# Minibinder mutations against bile-acid 7-alpha-dehydratase

The target is bile-acid 7-alpha-dehydratase from Mycobacteriaceae.

Target sequence: MSDPTEPTTWDEIEAVRQLKARYFRHLDTKDWEAWRDLFADDVVGTFDNAVATEGADAAGQTWVGVDELVTSIRGVLEGCTTVHHGHTPEIVLESPTTATGIWAMADIVDFPGGHTLTGAGHYHETYTKTAGQWRIQSIHLTRTRMAFTQAEGAHAHLG

Starting minibinder sequence: MTFEEMKQEVIELMESYGVDIPDDILEAKNFSEAIYHILELLGKNKDGKLTEEELFAFIARFLP

Structure prediction before any mutation:
Amino acid sequence: MSDPTEPTTWDEIEAVRQLKARYFRHLDTKDWEAWRDLFADDVVGTFDNAVATEGADAAGQTWVGVDELVTSIRGVLEGCTTVHHGHTPEIVLESPTTATGIWAMADIVDFPGGHTLTGAGHYHETYTKTAGQWRIQSIHLTRTRMAFTQAEGAHAHLG
Amino acid sequence: MTFEEMKQEVIELMESYGVDIPDDILEAKNFSEAIYHILELLGKNKDGKLTEEELFAFIARFLP
């Protein structure tokens, strides 16, 4: 009989799912303070280049530390509109305070001037729980697809 | 990474493809502005040196 005062495996998996849901919402609404709070202070983030095709190299960029990660991403996405969705996670609780997750993902990034990037891939993540709260300890984004389009009639120029 | 460091990495990519870097890219004040001017440049110079697809494949390294 489980102890009713302790979180169940289901409660912990759901907490990780909601952590990642907040990741997407805060990113897309540009709530950088709330987004920052989702990561361990010593987070490691790696985002690969798009899927290698002829001549392309998949090597990506690695950031170490939450301030470096958030400042960099804020700087890149300033002026963009984004949509990030994750799906069908494979979450494994490895200890009372550690977990891993693999998320299918798809995204849209609208750049000023009318280019739209659409992508798909997987987040490969680890999580740690401190003071009762799960945070992202590492995030690695691999992409299986990226495409771009130009909006017809886009005439705006950046100032 | 700062905006200037990320911009410099994109500039180095462009130079490795033999693309000359005009002043509006060098003078851009933020990443979105730099990308806008780069895309305008690549649209005008369709000689096959660096394609928009190749540019965005590289920029994906900065996209969460």

All structures and effects on binding are predicted in silico rather than measured.

## Round 1: M6T, A57M, R61T

The binder mutations M6T, A57M and R61T greatly underperform in silico against the starting design, the initial running best. Originally, M6 in helix 1 rests on target S72 and V76. In helix 4, A57 lies against target A50, with a hydrogen bond between their backbones, and R61 reaches target N49, G60 and Q61. The variant has no reliable pose, so lost reach and added bulk are only possible causes.

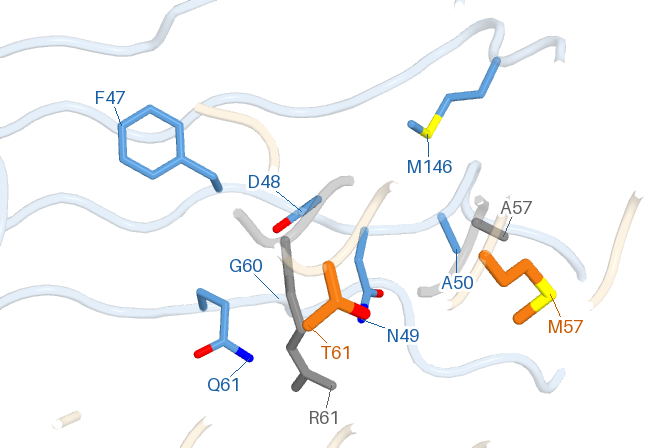
R61T and A57M near target N49, A50, G60 and Q61, with old side chains gray, new ones orange and target residues blue. Throughout, dashed lines are the polar contacts of just the one model drawn; the description keeps to bonds found in a majority of the models.

## Round 2: F31N

F31N alone is computed to be highly unfavorable. F31, in binder helix 3, covers target V76, and no dependable complex emerges with asparagine. A small polar amide is probably a poor substitute for a ring against this hydrophobic side chain.

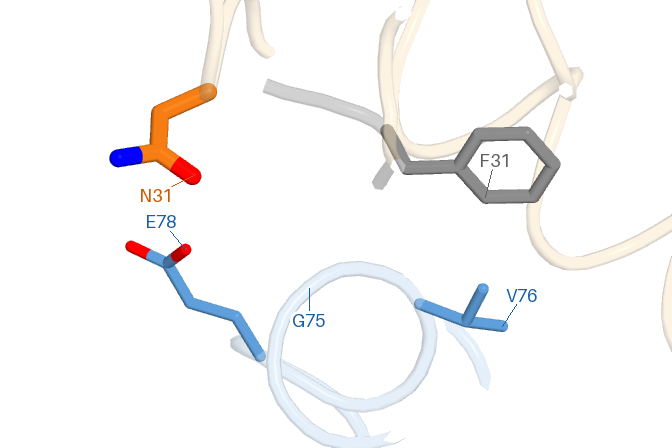
F31N laid onto the earlier design's pose, near target G75, V76 and E78.

## Round 3: E9Y, E40R, L63S

With E9Y, E40R and L63S, the design is expected to be a much weaker binder. Beforehand, E9 only grazes target Q61, E40 has no persistent partner, and L63 hydrogen-bonds to target R143 through its backbone. Serine could keep that bond, so these contacts do not explain why the pose becomes uncertain.

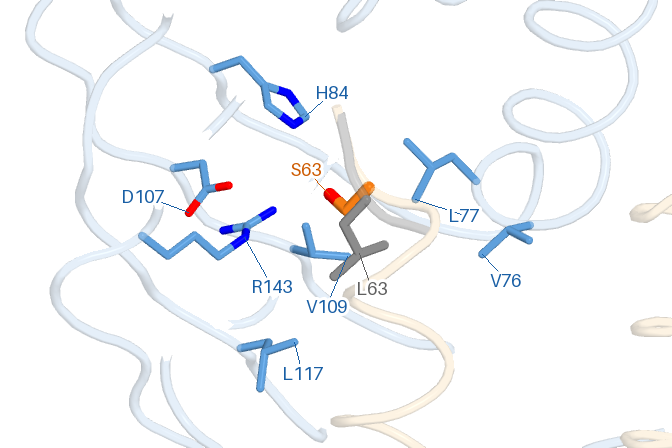
L63S near target L77, H84, V109 and R143.

## Round 4: F31P, F56M

F31P with F56M underperforms in silico by a wide margin. Binder F31 meets target V76, while F56 in helix 4 sits against target F111, L117 and F148. The variant cannot be placed with confidence. Proline removes the ring whose loss was costly in round 2, making it the likelier cause.

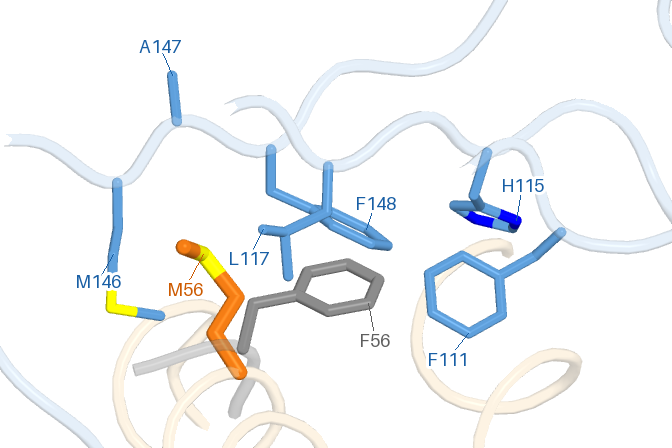
F56M near target F111, L117 and F148.

## Round 5: N30S, F31P, F56M

Combining N30S with F31P and F56M is computed to be strongly unfavorable. Binder loop residue N30 only brushes target E78. The pose is again unresolved, so serine here does not rescue the pair.

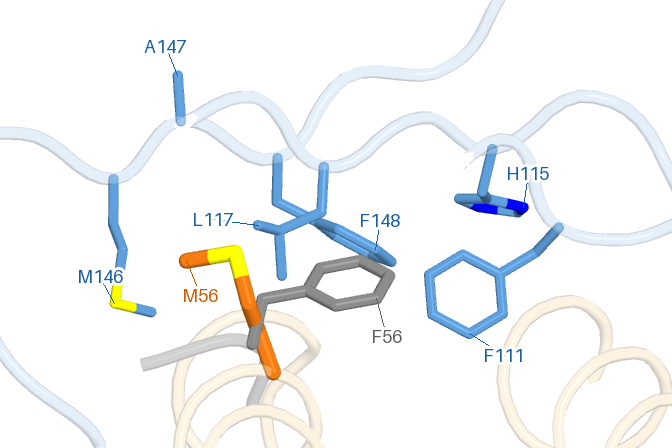
F56M beside target F111, H115, L117 and F148.

## Round 6: E33Y, F62I

E33Y and F62I yield what is expected to be a far weaker binder, with no trustworthy pose. In the running best, E33 touches target L158, and F62 lies on target Q61, W63 and V76. Isoleucine may cover that surface less well than a flat ring, but the two effects cannot be separated.

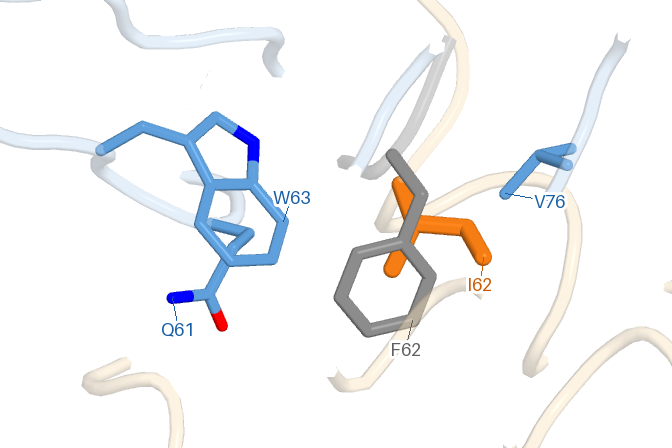
F62I near target Q61, W63 and V76.

## Round 7: Y36V

The single mutation Y36V underperforms severely in silico. Y36 extends from binder helix 3 to target loop residues G113 and L158. Valine is shorter and less suited to helices, either of which could explain the absence of a convincing complex.

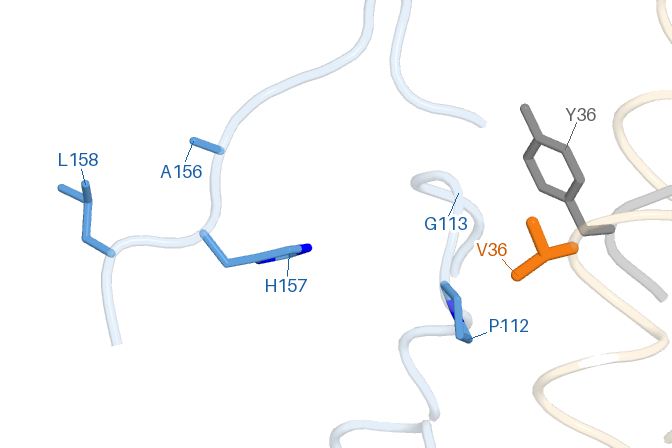
Y36V near target P112, G113 and L158.

## Round 8: M1I

M1I is computed to be very unfavorable. The binder's N-terminal M1 leans on target Q61, and its backbone hydrogen-bonds to target E68 and S72. Branching might hinder this fit, although the variant's pose is too uncertain to tell.

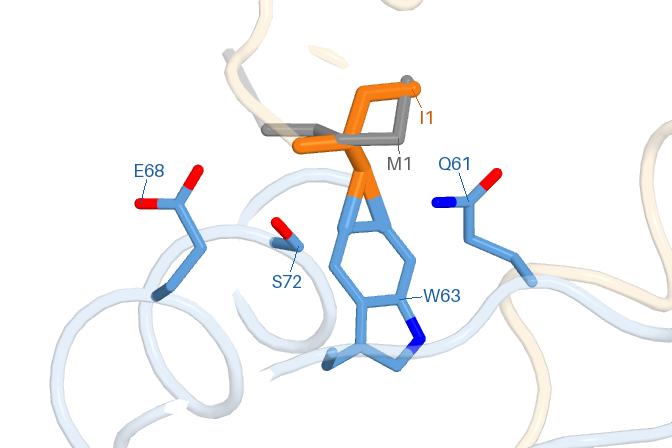
M1I near target Q61, E68 and S72.

## Round 9: F56Y, A60K, R61T

Together, F56Y, A60K and R61T greatly underperform in silico and leave no credible pose. Binder A60 is tucked against target N49, A50, R143 and M146, where lysine could bring crowding and charge repulsion. Tyrosine adds a hydroxyl at the hydrophobic patch around target F111, and threonine lacks the reach of binder R61. Any could contribute.

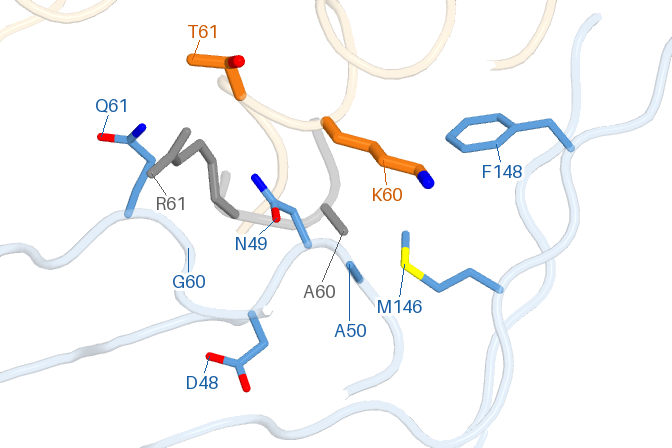
A60K and R61T near target N49, A50, G60, Q61 and M146.

## Round 10: E9Q

E9Q outperforms the running best in silico. Where the helix 1 glutamate scarcely met target Q61, glutamine forms a hydrogen bond to it. The neutral amide can both donate and accept, which plausibly suits another glutamine. Although binder A60 loses its packing against target R143, E9Q is carried forward.

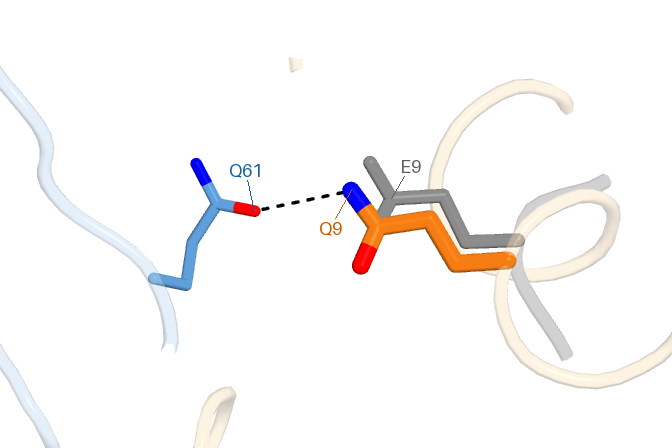
E9Q beside target Q61.

## Round 11: A57P, A60M

Adding A57P and A60M is computed to be highly unfavorable, and the binder's placement becomes unreliable. Both alanines lie against target A50, and binder A60 also meets target M146. Proline could distort helix 4 and the backbone bond from position 57, while methionine may be too long for position 60.

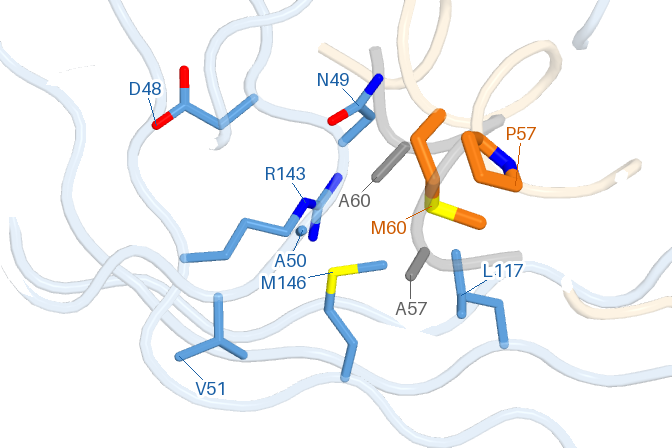
A60M and A57P near target A50, R143 and M146.

## Round 12: M1I

On the E9Q background, M1I is expected to give a weaker binder than the running best. Isoleucine keeps methionine's contacts with target Q61, E68 and S72. Elsewhere, binder E52 and F56 gain contacts with target H115, and binder E53 with target F148. Binder S32 loses its hydrogen bond to the target E78 backbone, and binder P64 leaves target W35. The cost may reflect this wider shift, since the local contacts do not explain it.

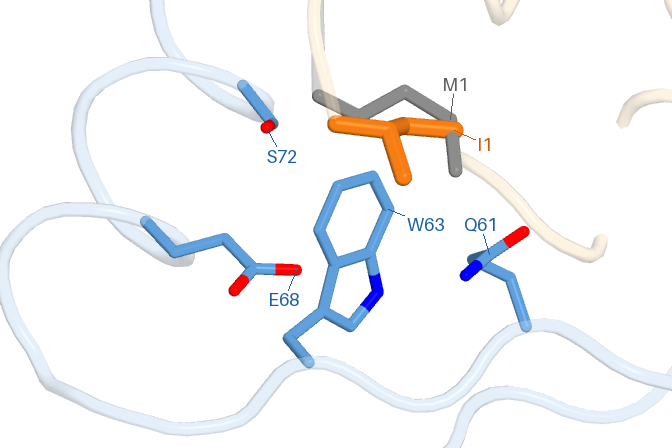
M1I beside target Q61, W63, E68 and S72.

## Round 13: F56M, A60T

The pair F56M and A60T is computed to be favorable and joins E9Q in the running best. Methionine retains phenylalanine's packing on target F111, L117 and F148. Threonine keeps alanine's backbone bond to target R143, packs against that residue in place of target M146, and adds hydrogen bonds to the backbone of target D48 and A50. Binder L39 also gains target F148, and binder A57 gains target M146.

A compact hydroxyl-bearing side chain seems suited to this loop's backbone, though neither mutation is tested alone. The tolerance of methionine here further implicates F31P in rounds 4 and 5.

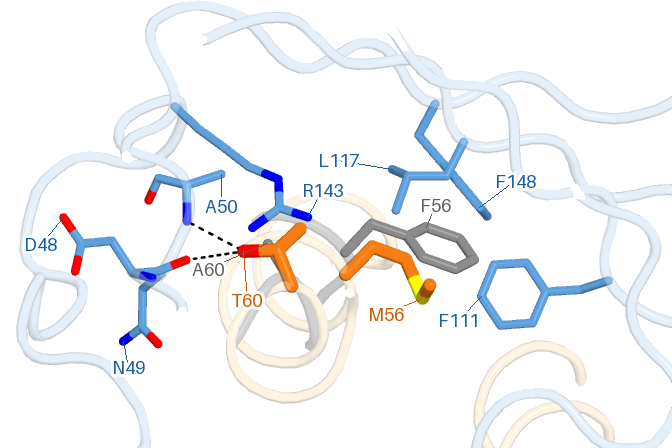
A60T and F56M near target D48, A50, F111, L117, R143 and F148.

## Round 14: S32T, G43E, E52Q

With S32T, G43E and E52Q, the design is expected to be a stronger binder, and it becomes the running best. At binder position 32, threonine trades serine's hydrogen bond to the target E78 backbone for packing on target G79, while still touching target P112. Binder Q52 rests on target F148 as glutamate did. Position 43 remains without a stable target contact, though replacing glycine may steady helix 3. Binder T60 gains a side-chain hydrogen bond to target R143, and binder A57 packs against target A50. No single mutation can be credited.

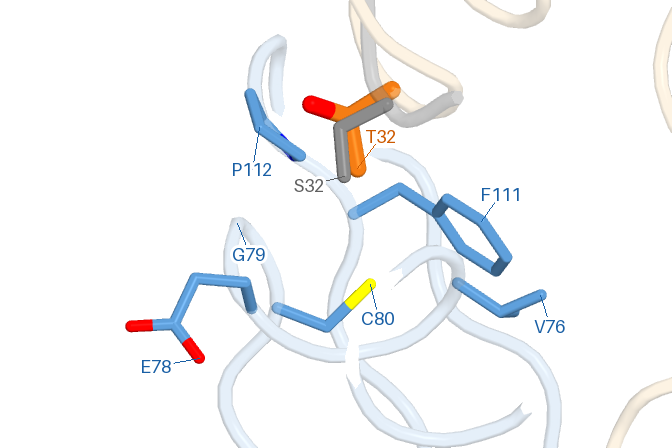
S32T near target E78, G79 and P112.

## Round 15: M56Q, F62Y, P64D

M56Q, F62Y and P64D underperform heavily in silico, with no well-defined complex. In the running best, the C-terminal P64 nestles among target L27, W35, F47, I73 and L77, where burying aspartate would probably be costly. The other mutations also add polarity at hydrophobic contacts, position 56 against target F111, L117 and F148 and position 62 against target W63 and V76.

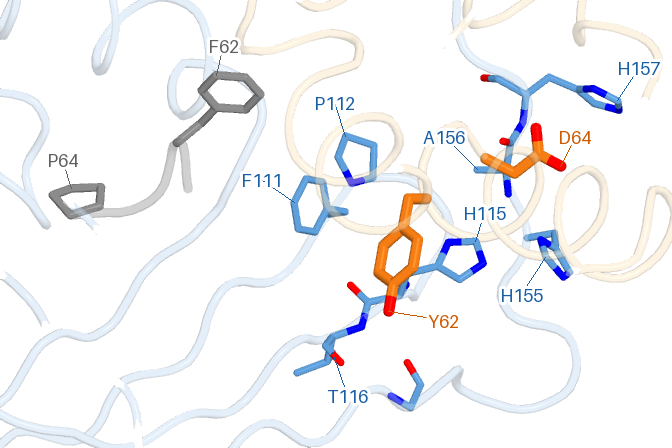
P64D and F62Y laid onto the earlier design's pose, with target F111, P112, H115 and H155 drawn.

## Round 16: R61K

R61K is computed to be strongly unfavorable. Lysine still touches target N49 and Q61, but loses arginine's packing on target G60 and its hydrogen bonds to target N49 and the G60 backbone. Binder A57 also parts from target A50, and binder T60 loses its side-chain bond to target R143. Positive charge is evidently insufficient, and arginine's broad guanidinium group probably helps hold helix 4 against the loop.

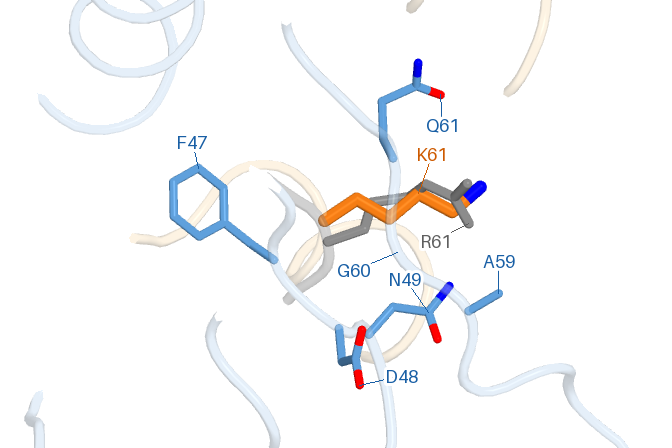
R61K near target N49, G60 and Q61.

## Round 17: L39F, A57L, F62L

A much weaker binder is expected from L39F, A57L and F62L. The mutations enlarge binder L39, which meets target H115 and F148, and binder A57, which fits against target A50 and M146. They also remove the ring lying on target W63 and V76. All remain hydrophobic, suggesting a problem of shape, but no firm pose is available to show it.

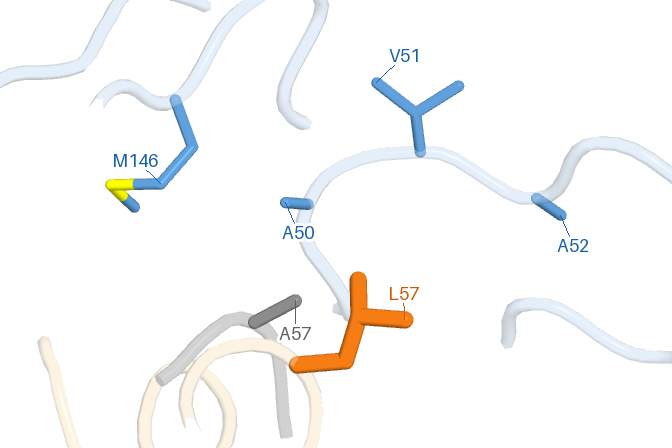
A57L near target A50, A52 and M146.

## Round 18: A57I, F62A

A57I with F62A markedly underperforms in silico, leaving the binding mode undetermined. Isoleucine may crowd the close approach to target A50, while alanine would leave target W63 and V76 less covered. Either could account for the large drop.

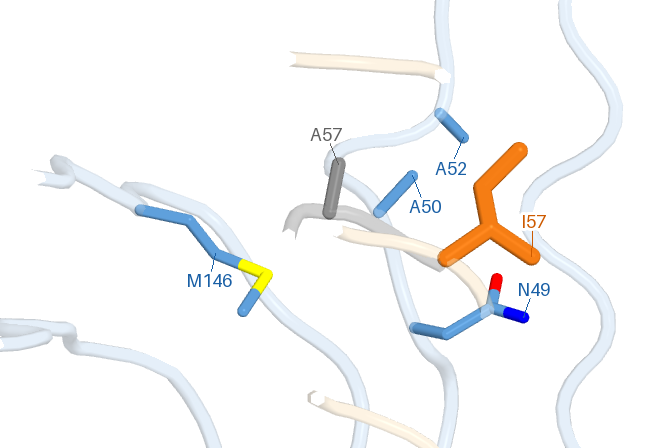
A57I near target N49, A50 and M146.

## Round 19: F58H, F62Q

F58H and F62Q are computed to be very unfavorable and produce no dependable pose. Binder F58 only skims target N49, whereas F62 packs against target W63 and V76. Losing the latter hydrophobic contact is a plausible cause, though histidine could also disturb the binder's own fold.

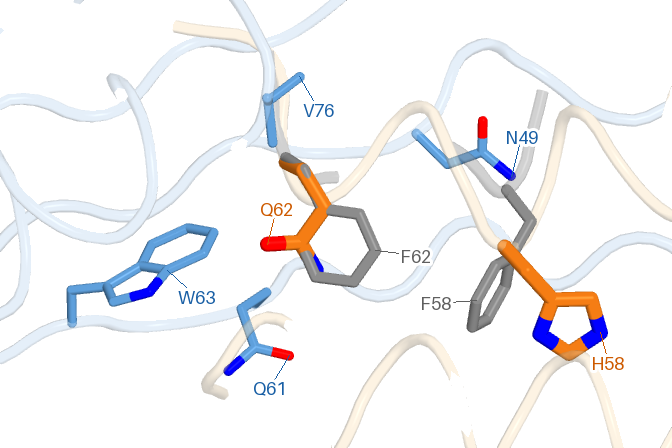
F62Q and F58H near target N49, Q61, W63 and V76.

## Overall best design

The best design comes from round 14 and carries E9Q, S32T, G43E, E52Q, F56M and A60T. Its modelled interface is confident, and it is expected to be a far stronger binder than the starting design.

Final sequence: MTFEEMKQQVIELMESYGVDIPDDILEAKNFTEAIYHILELLEKNKDGKLTQEELMAFITRFLP

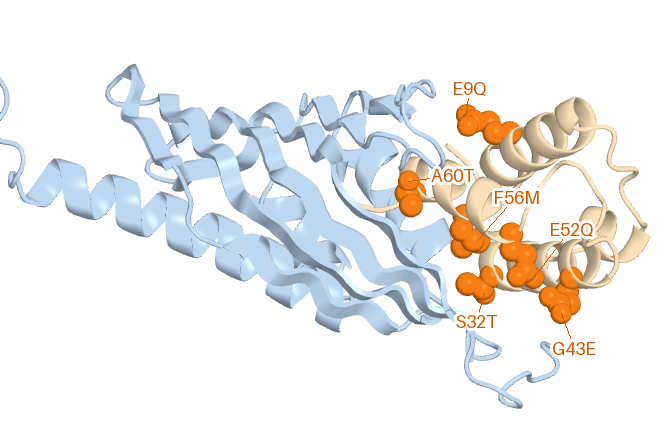
The whole final complex, with the target pale blue, the binder pale orange and side chains that differ from the start shown as orange spheres.

## What the predictions favor

The predictions favor a binder whose helix 4 lies close against the target loop around N49 and A50. This means arginine at binder position 61, where even lysine is costly, and apparently small residues at 57 and 60, with threonine at 60 supplying hydrogen bonds. At the N-terminal end, they favor glutamine at 9 to pair with target Q61, and methionine over isoleucine at 1.

Hydrophobic packing carries much of the remaining interface. Binder F31 and F62 cover target V76, Y36 reaches target G113 and L158, M56 fits target F111, L117 and F148, and P64 occupies the pocket lined by target W35 and F47.

Single mutations argue against replacing the rings at binder positions 31 and 36 with small side chains. Bulk or proline at 57, long side chains at 60, loss of phenylalanine at 62 and a charged side chain at 64 also appear worth avoiding, although that evidence comes only from combined mutations.